Designing a Minibinder for the Response Regulatory Domain of Rice ORR29

A surface that mixes charged, polar and oily groups asks a binder to cover the hydrophobic side chains without stranding the charges beside them. The response regulatory domain of the two-component response regulator ORR29, from Oryza sativa subsp. japonica, poses this problem with lysines and glutamines set among aromatic and aliphatic residues. All structures and binding changes described here are predictions of a computational model, not observations.

The target sequence is: SAMVIDEDKCHADSTSYMLSAELNFSVTVFTSPIKALDFLQNHAEGVDLVLADVHMEEMNGFDFLKVARELHKSIQVIMMSTETTMYTMKRCVKLGAQFLVNKPLDAGTIKNLWQYVD

The starting binder, of 93 residues, is: GPTLEEELRDPEFLEVLEILRRGTRRRLRKAERLIAELPAMVESGVAEQKPRPGLYPRGESPEATMRIYEEARRELREDLRILDELIEKSRAA

Modelled complex:
């Protein structure tokens, strides 16, 4: 299964649809990173991949990534951003993200995510 | 933001490059394993079963799936070449 965390409901739903349609994921969508972390405390063993937005007002994506990795060190997290600067990439990588992708995601990007699933 | 030449002199950038190279190597090994395994999986009848979520592209023939894996292998090899070059340059800076 996969998780999508993005405060923009429309983008979150679009990402969820593509993951299901292209890679047959069962997807759980969160527009609240805090609720997503609460879910992870109780269900992380069933989550194969997490896609999380870097830019979230409730809790920025870097903080989300850090806490998610502390909860489950083996969790595979890909960060999403409209800005894929070298600073953002370095920050994501050092905090343990597997990859950083540009928003909006396209089908080609989604089709290549199998590389990050154990 | 900083230029590539400025980043090459930054030790933090070298650390990031090394992390990226390890991840790229892991993904390349996975692609190579899947390429090696796919023909046997088709022969054994696994292609008649529902594709594993997140591992096999939905609705694709085995031949199309193989092409996806082979393209990924090519791209990962090029990524490793670039990363090796950048790491060498960063260590020299």
């Amino acid at each position: 299964s996969a998780m999508v965390i993005d405060e923009d409901k429309c983008h979150a739903d679009s990402t969820s649809y593509m993951l299901s349609a292209e890679l047959n994921f069962s997807v759980t969508v969160f527009t609240s990173p805090i609720k997503a972390l609460d879910f992870l405390q109780n269900h992380a063993e069933g989550v194969d991949l997490v896609l999380a937005d870097v830019h979230m007002e409730e809790m920025n994506g870097f903080d989300f990534l850090k806490v998610a990795r502390e909860l489950h060190k083996s969790i595979q997290v890909i960060m999403m951003s409209t800005e894929t600067t070298m600073y953002t990439m370095k920050r994501c990588v050092k905090l343990g993200a597997q990859f950083l992708v540009n928003k909006p995601l396209d089908a080609g990007t989604i089709k290549n995510l199998w590389q990050y699933v154990d | 933001g900083p230029t590539l030449e400025e980043e090459l002199r930054d030790p933090e950038f070298l650390e990031v490059l090394e992390i990226l190279r390890r991840g790229t190597r892991r993904r390349l090994r996975k692609a190579e394993r899947l390429i090696a395994e796919l023909p046997a999986m088709v022969e054994s009848g696994v292609a008649e079963q529902k594709p594993r979520p997140g591992l096999y592209p939905r609705g694709e023939s085995p031949e199309a799936t193989m092409r996806i894996y082979e393209e990924a292998r090519r791209e990962l090899r090029e990524d490793l070449r670039i990363l090796d070059e950048l790491i060498e340059k960063s260590r020299a800076a």

The binder's first two helices and their connecting loop meet a target helix bearing Met86, Lys90, Val93 and Lys94. Its second and third helices flank the target's Trp114, and a long loop between them runs past target residues 20 to 25. Each mutant is compared with the baseline, the best design up to that point. Swapped residues always belong to the binder, and the partners they touch to the target.

The first mutant, L55I, alters a loop leucine that only grazes Trp114. The calculation is indifferent, and the baseline stands. Isoleucine rests against Val117, but this added contact brings no evident benefit.

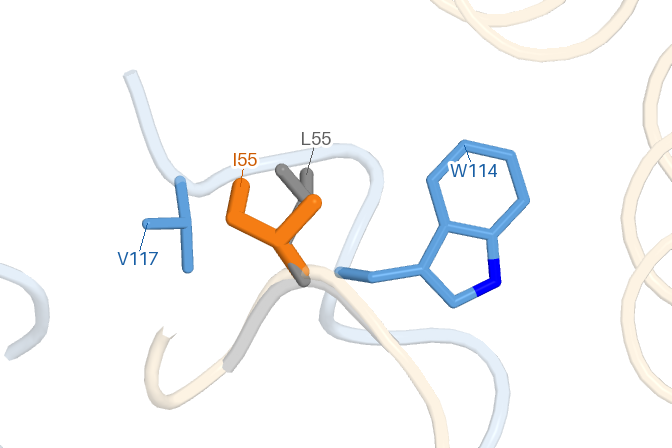
L55I beside target Trp114 and Val117, with the old side chain gray, the new one orange and target residues blue. In every panel, a dashed line is a polar contact in that particular model; a bond that most other predictions lack is treated as absent in the text.

E15Y+K30A replaces a glutamate paired with Lys94 and a lysine that hydrogen-bonds to the backbone of Trp114 and Val117 while lying against Trp114 and Gln115. The calculation disfavors it. Tyr15 leans on Lys94 without a salt bridge, and Ala30 holds no lasting contact. Either lost polar interaction could be responsible.

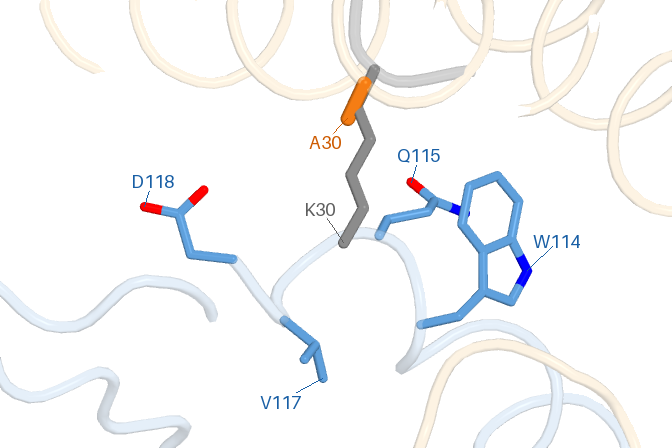
K30A with target Trp114, Gln115, Val117 and Asp118.

In K50R+E60D+L76Y, Lys50 has no stable partner, Glu60 pairs with Lys111, and Leu76 brushes Gln115. This combination is disfavored. Arg50 finds no partner and Asp60 keeps the salt bridge. Tyr76 hydrogen-bonds to Gln115 while the binder's Arg27 loses its own bond there, so the tyrosine may merely displace a useful interaction.

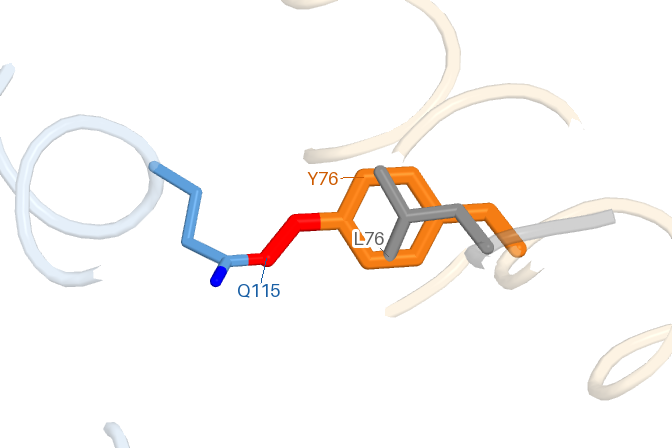
L76Y with target Gln115.

E7W+E15D+R58Y changes the salt-bridge partners of Lys90 and Lys94, along with an arginine that touches Ser20, Ala21, Glu22 and Asn24. The calculation finds little difference, so the baseline is retained. Trp7 spreads over Met86, Tyr87 and Lys90, Asp15 still pairs with Lys94, and Tyr58 preserves the backbone bond to Glu22. The binder's Glu12 now pairs with Lys90, perhaps compensating for the missing Glu7.

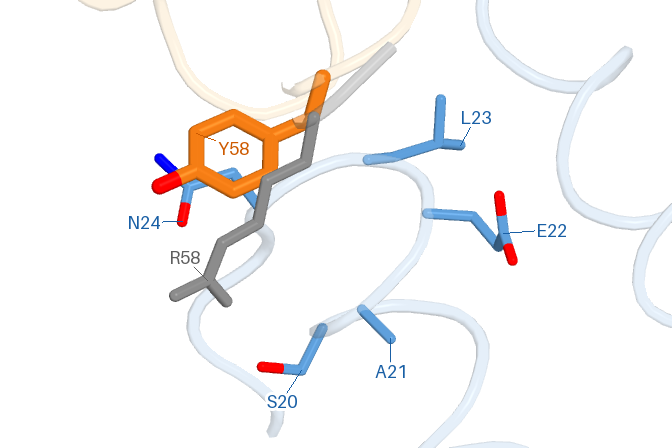
R58Y with target Ser20, Ala21, Glu22, Leu23 and Asn24.

E12D+I19V shortens two side chains on the second helix, one paired with Lys94 and the other resting on Val93. Favored by the calculation, it becomes the baseline. Both interactions survive, Asp12 also touches Lys90, and the binder's Val16 reaches Met86 and Met89, though it leaves Lys94. Smaller side chains may let the helices settle together differently, but neither swap can be credited alone.

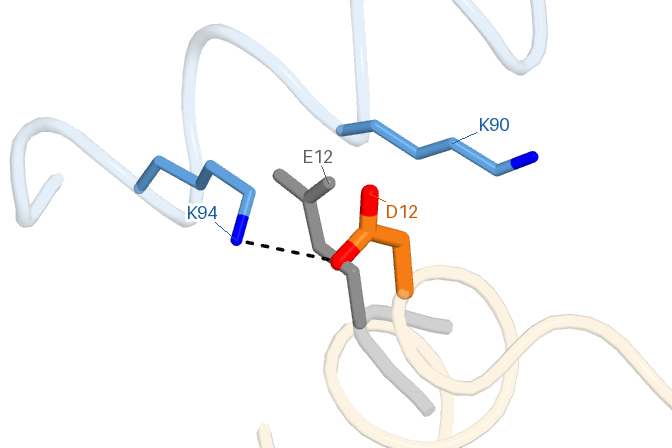
E12D with target Lys90 and Lys94.

P51A+E85R involves a loop proline at the edge of Asn24 and a glutamate with no regular target contact. The calculation disfavors the pair. Neither new residue engages the target, and several contacts gained in the preceding mutant disappear. A looser loop is one possible cause, though the local contacts explain little.

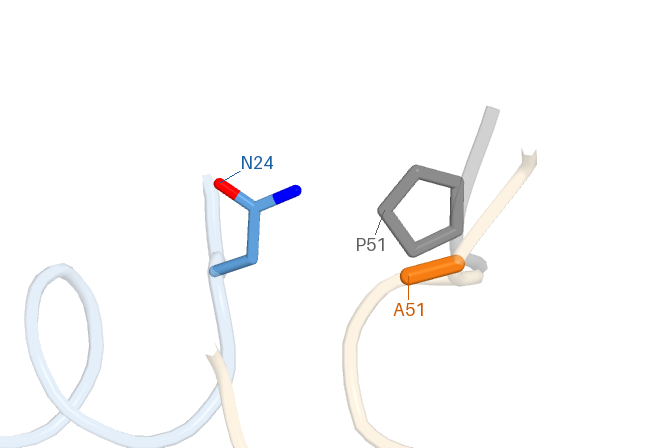
P51A with target Asn24.

Y69F removes the hydroxyl from a third-helix tyrosine lying against Trp114. This swap is favored and is carried forward. Phenylalanine keeps the contact, the binder's Pro57 joins it on Trp114, and its Arg52 bonds to the backbone of Asp118. A wholly nonpolar ring probably suits the indole's surroundings, since a hydroxyl is costly to bury without a partner.

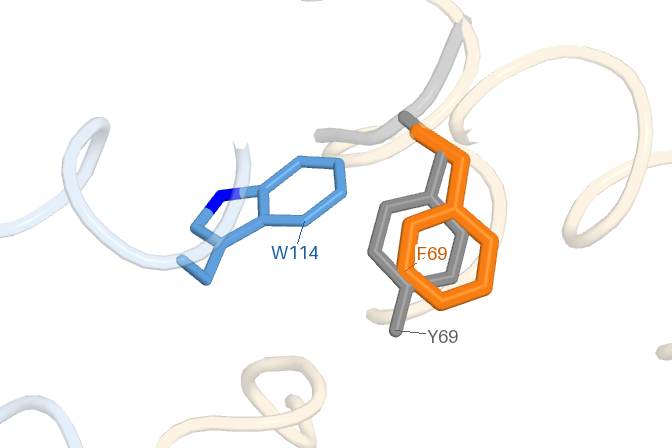
Y69F with target Trp114.

G23R+A47L+P57R alters two residues without persistent contacts and the proline that sits on Leu23 and Trp114. The calculation strongly disfavors it, and the binder shifts position. Arg23 bonds to the backbone of Ala97, while Leu47 remains unengaged. Arg57 pairs with Glu22 but approaches the like-charged Lys111 and abandons both hydrophobic partners, plausibly a poor exchange.

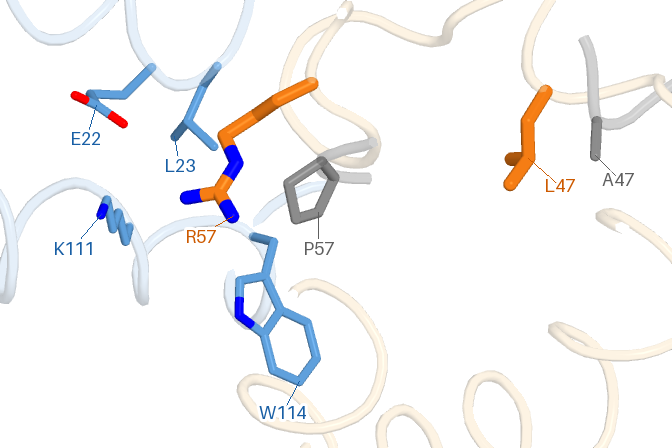
P57R and A47L with target Glu22, Leu23, Lys111 and Trp114.

Y56L replaces a loop tyrosine that makes only glancing contact with Trp114. It is disfavored by the calculation. Leucine just reaches Leu23, and elsewhere the binder's Leu20 trades Phe99 for Val93. So faint an original contact hardly explains the result, and the tyrosine may instead help shape the loop.

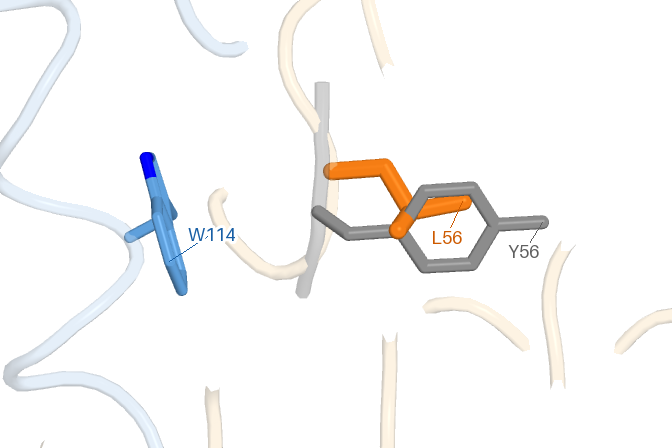
Y56L with target Trp114.

F13W+K30E+P53K changes the phenylalanine on Met86, the lysine bonded to the backbone of Trp114 and Val117, and a proline skimming Leu23, Asn24 and Phe25. The mutant is heavily disfavored, and the model cannot place it reliably. New contacts are therefore unknown, although glutamate could not donate the hydrogen bonds that Lys30 supplies.

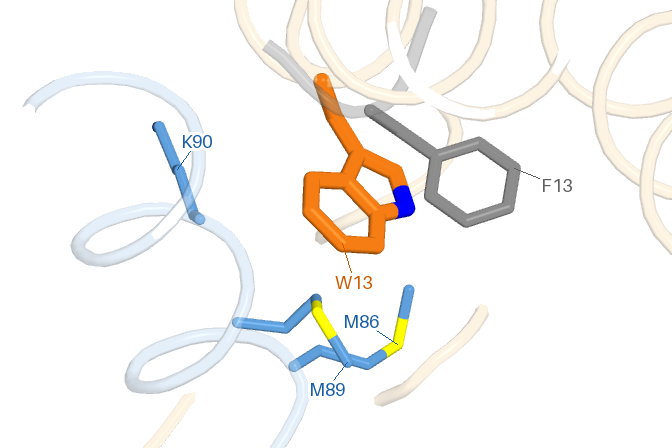
F13W with target Met86, Met89 and Lys90.

In R26Y+P57G, the arginine lightly touches Gln98 and the proline covers Leu23 and Trp114. The calculation disfavors this by a wide margin. Tyr26 gains a hydrogen bond to Asp118, but Gly57 only grazes Glu22. Losing proline's nonpolar surface and its backbone restraint is a likely contributor.

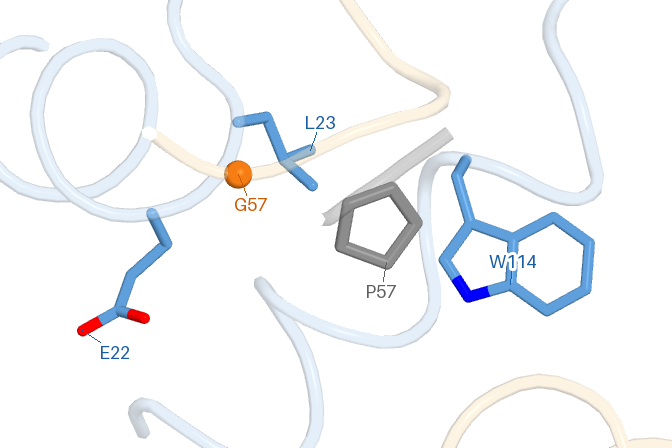
P57G with target Glu22, Leu23 and Trp114.

L20I exchanges the leucine resting on Phe99 for its branched isomer. The calculation favors neither version, and leucine stays. Isoleucine leaves Phe99 and hardly reaches Met89, suggesting that the Phe99 contact is dispensable.

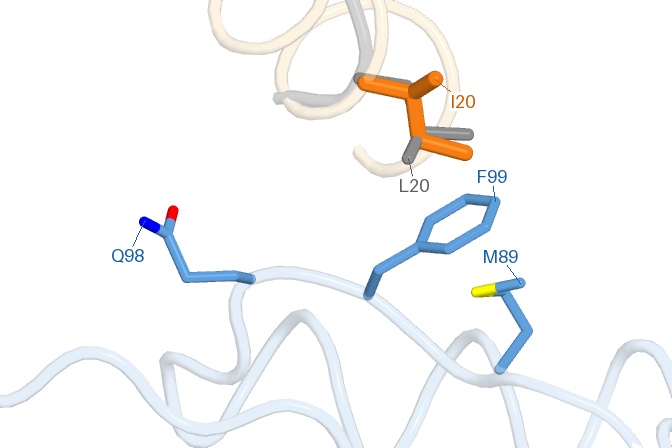
L20I with target Met89, Gln98 and Phe99.

I68M modifies a third-helix residue on the fringe of Trp114. The predicted outcome is essentially unchanged, as is the baseline. Methionine remains just as peripheral, which probably explains the tolerance.

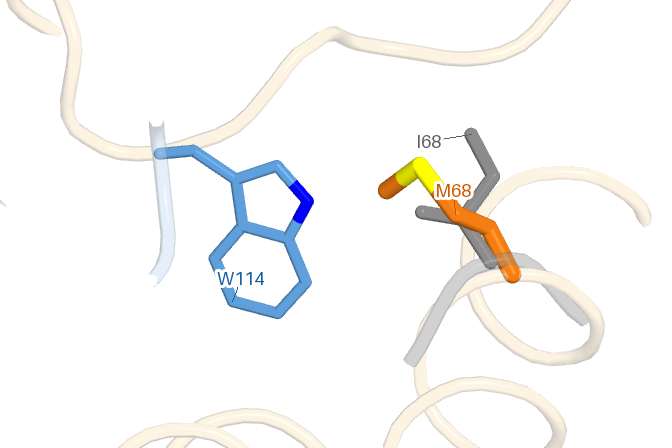
I68M with target Trp114.

R26H+R27L removes one arginine that brushes Gln98 and another that lies against, and hydrogen-bonds to, Gln115 and Tyr116. The pair is strongly disfavored. His26 scarcely touches Asp118, while Leu27 retains the packing without the hydrogen bonds. Those bonds seem the likelier loss, although the change at position 26 may contribute.

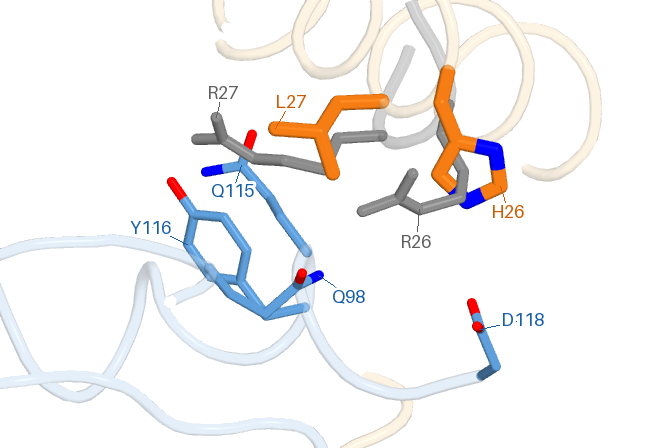
R27L and R26H with target Gln98, Gln115, Tyr116 and Asp118.

A36E+L38F+L55E changes two second-helix residues without stable target contacts and the leucine loosely adjoining Trp114, Val117 and Asp118. The calculation favors this mutant, making it the baseline. Glu36 and Phe38 stay off the target, and Glu55 merely skims Trp114. However, the binder's Pro51 gains a backbone hydrogen bond to Asn24 and its Pro53 returns to Phe25, while its Arg52 loses contacts with Asp48 and Asp118. The benefit may thus come indirectly, from a reseated loop.

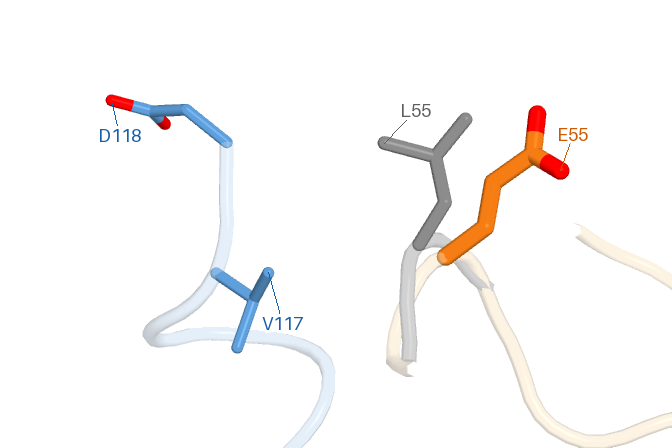
L55E with target Val117 and Asp118.

D10Y+V16S+P53R replaces an aspartate paired with Lys90, a valine against Lys90 and Val93, and the proline on Phe25. It is sharply disfavored by the calculation. Arg53 keeps Phe25 and adds a salt bridge to Asp48, but Tyr10 and Ser16 retain only faint contacts. The binder's Phe13 also leaves Met86 and its Glu15 releases Lys94, suggesting that the helical patch has loosened.

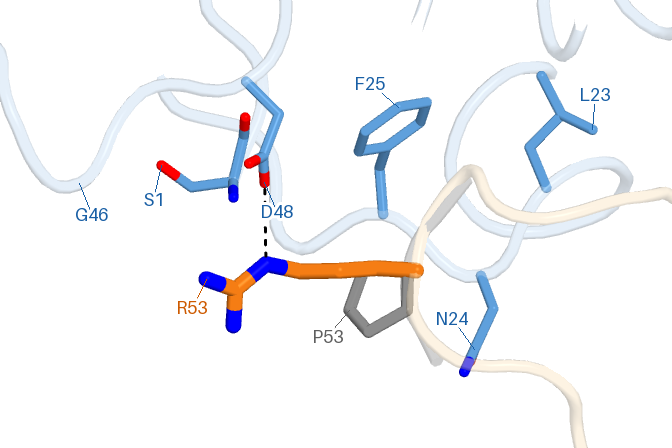
P53R with target Ser1, Leu23, Asn24, Phe25, Gly46 and Asp48.

F13E+K30M+P53T alters Phe13, on Met86 and Lys90, together with the backbone-binding Lys30 and Pro53, on Phe25. The calculation strongly disfavors it and yields no trustworthy arrangement of the complex. Glutamate is ill suited to covering methionine, and methionine lacks lysine's amino group, but blame cannot be apportioned.

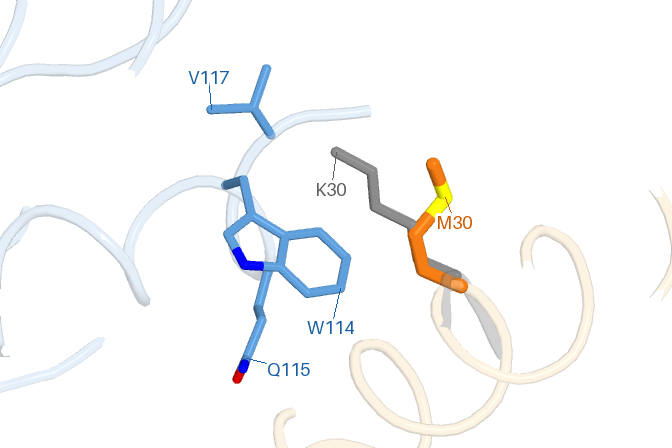
K30M, overlaid on the baseline's pose, with target Trp114, Gln115 and Val117.

G54F+P57M changes a glycine whose backbone bonds to that of Leu23, and the proline on Leu23 and Trp114. This mutant is greatly disfavored, and its binding position moves. Phe54 loses the backbone bond, Met57 keeps only Trp114, and the binder's Pro51 and Pro53 leave Asn24 and Phe25. The loop may depend on the particular backbone shapes that glycine and proline allow.

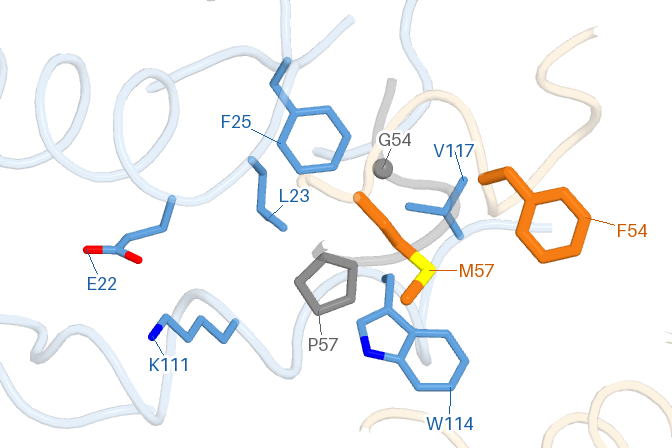
P57M and G54F with target Glu22, Leu23, Phe25, Lys111, Trp114 and Val117.

D12E+Y56F+P57R alters the aspartate paired with Lys94, the tyrosine bordering Leu23 and Trp114, and the proline covering those same two residues. The calculation disfavors it heavily. Glu12 keeps the salt bridge, Phe56 holds no lasting contact, and Arg57 again pairs with Glu22 close to Lys111. Every mutant lacking Pro57 fares much worse, which implicates the proline even though it is never swapped alone.

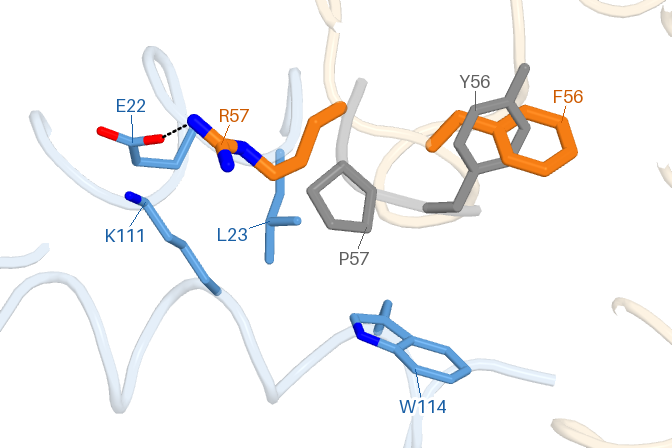
P57R and Y56F with target Glu22, Leu23, Lys111 and Trp114.

The best design overall carries E12D+I19V+Y69F+A36E+L38F+L55E. The calculation strongly favors it over the starting binder and predicts its interface with confidence.

Its sequence is: GPTLEEELRDPDFLEVLEVLRRGTRRRLRKAERLIEEFPAMVESGVAEQKPRPGEYPRGESPEATMRIFEEARRELREDLRILDELIEKSRAA

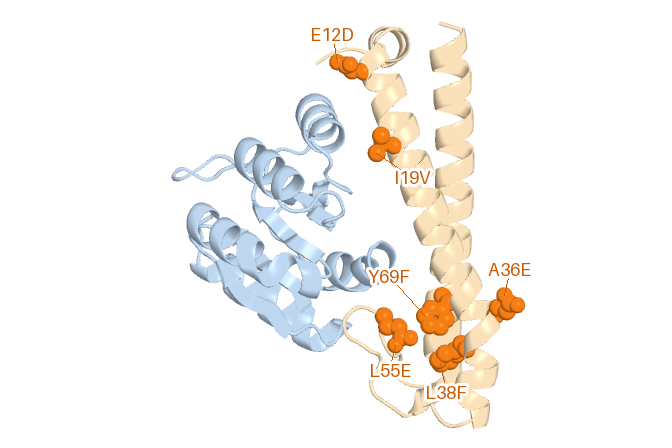
The final complex, with the target pale blue, the binder pale orange and side chains that differ from the start as orange spheres.

The predictions favor a binder that engages three regions of this target. Along the helix bearing Lys90 and Lys94, they favor acidic side chains at binder positions 7, 10, 12 and 15 around a hydrophobic center of Phe13, Val16 and Val19, with some latitude at positions 7 and 15. Around the target's Trp114, they favor nonpolar cover from the binder's Leu34, Pro57, Ala72 and Phe69, the last preferred to tyrosine. Beside that cover, the binder's Arg27 and Lys30 supply hydrogen bonds to target residues 114 to 117. Along the target's Leu23, Asn24 and Phe25, the favored loop retains Pro51, Pro53, Gly54 and Pro57, with tyrosine rather than leucine at position 56.

Binder positions 20, 55 and 68 appear tolerant of conservative swaps. The predictions argue against removing the hydrogen-bond donors at 27 and 30, making the hydrophobic center polar, or giving up loop prolines for new salt bridges, particularly with an arginine near the target's Lys111. Since most of these warnings rest on combined swaps, they are firmer for each region than for any single residue.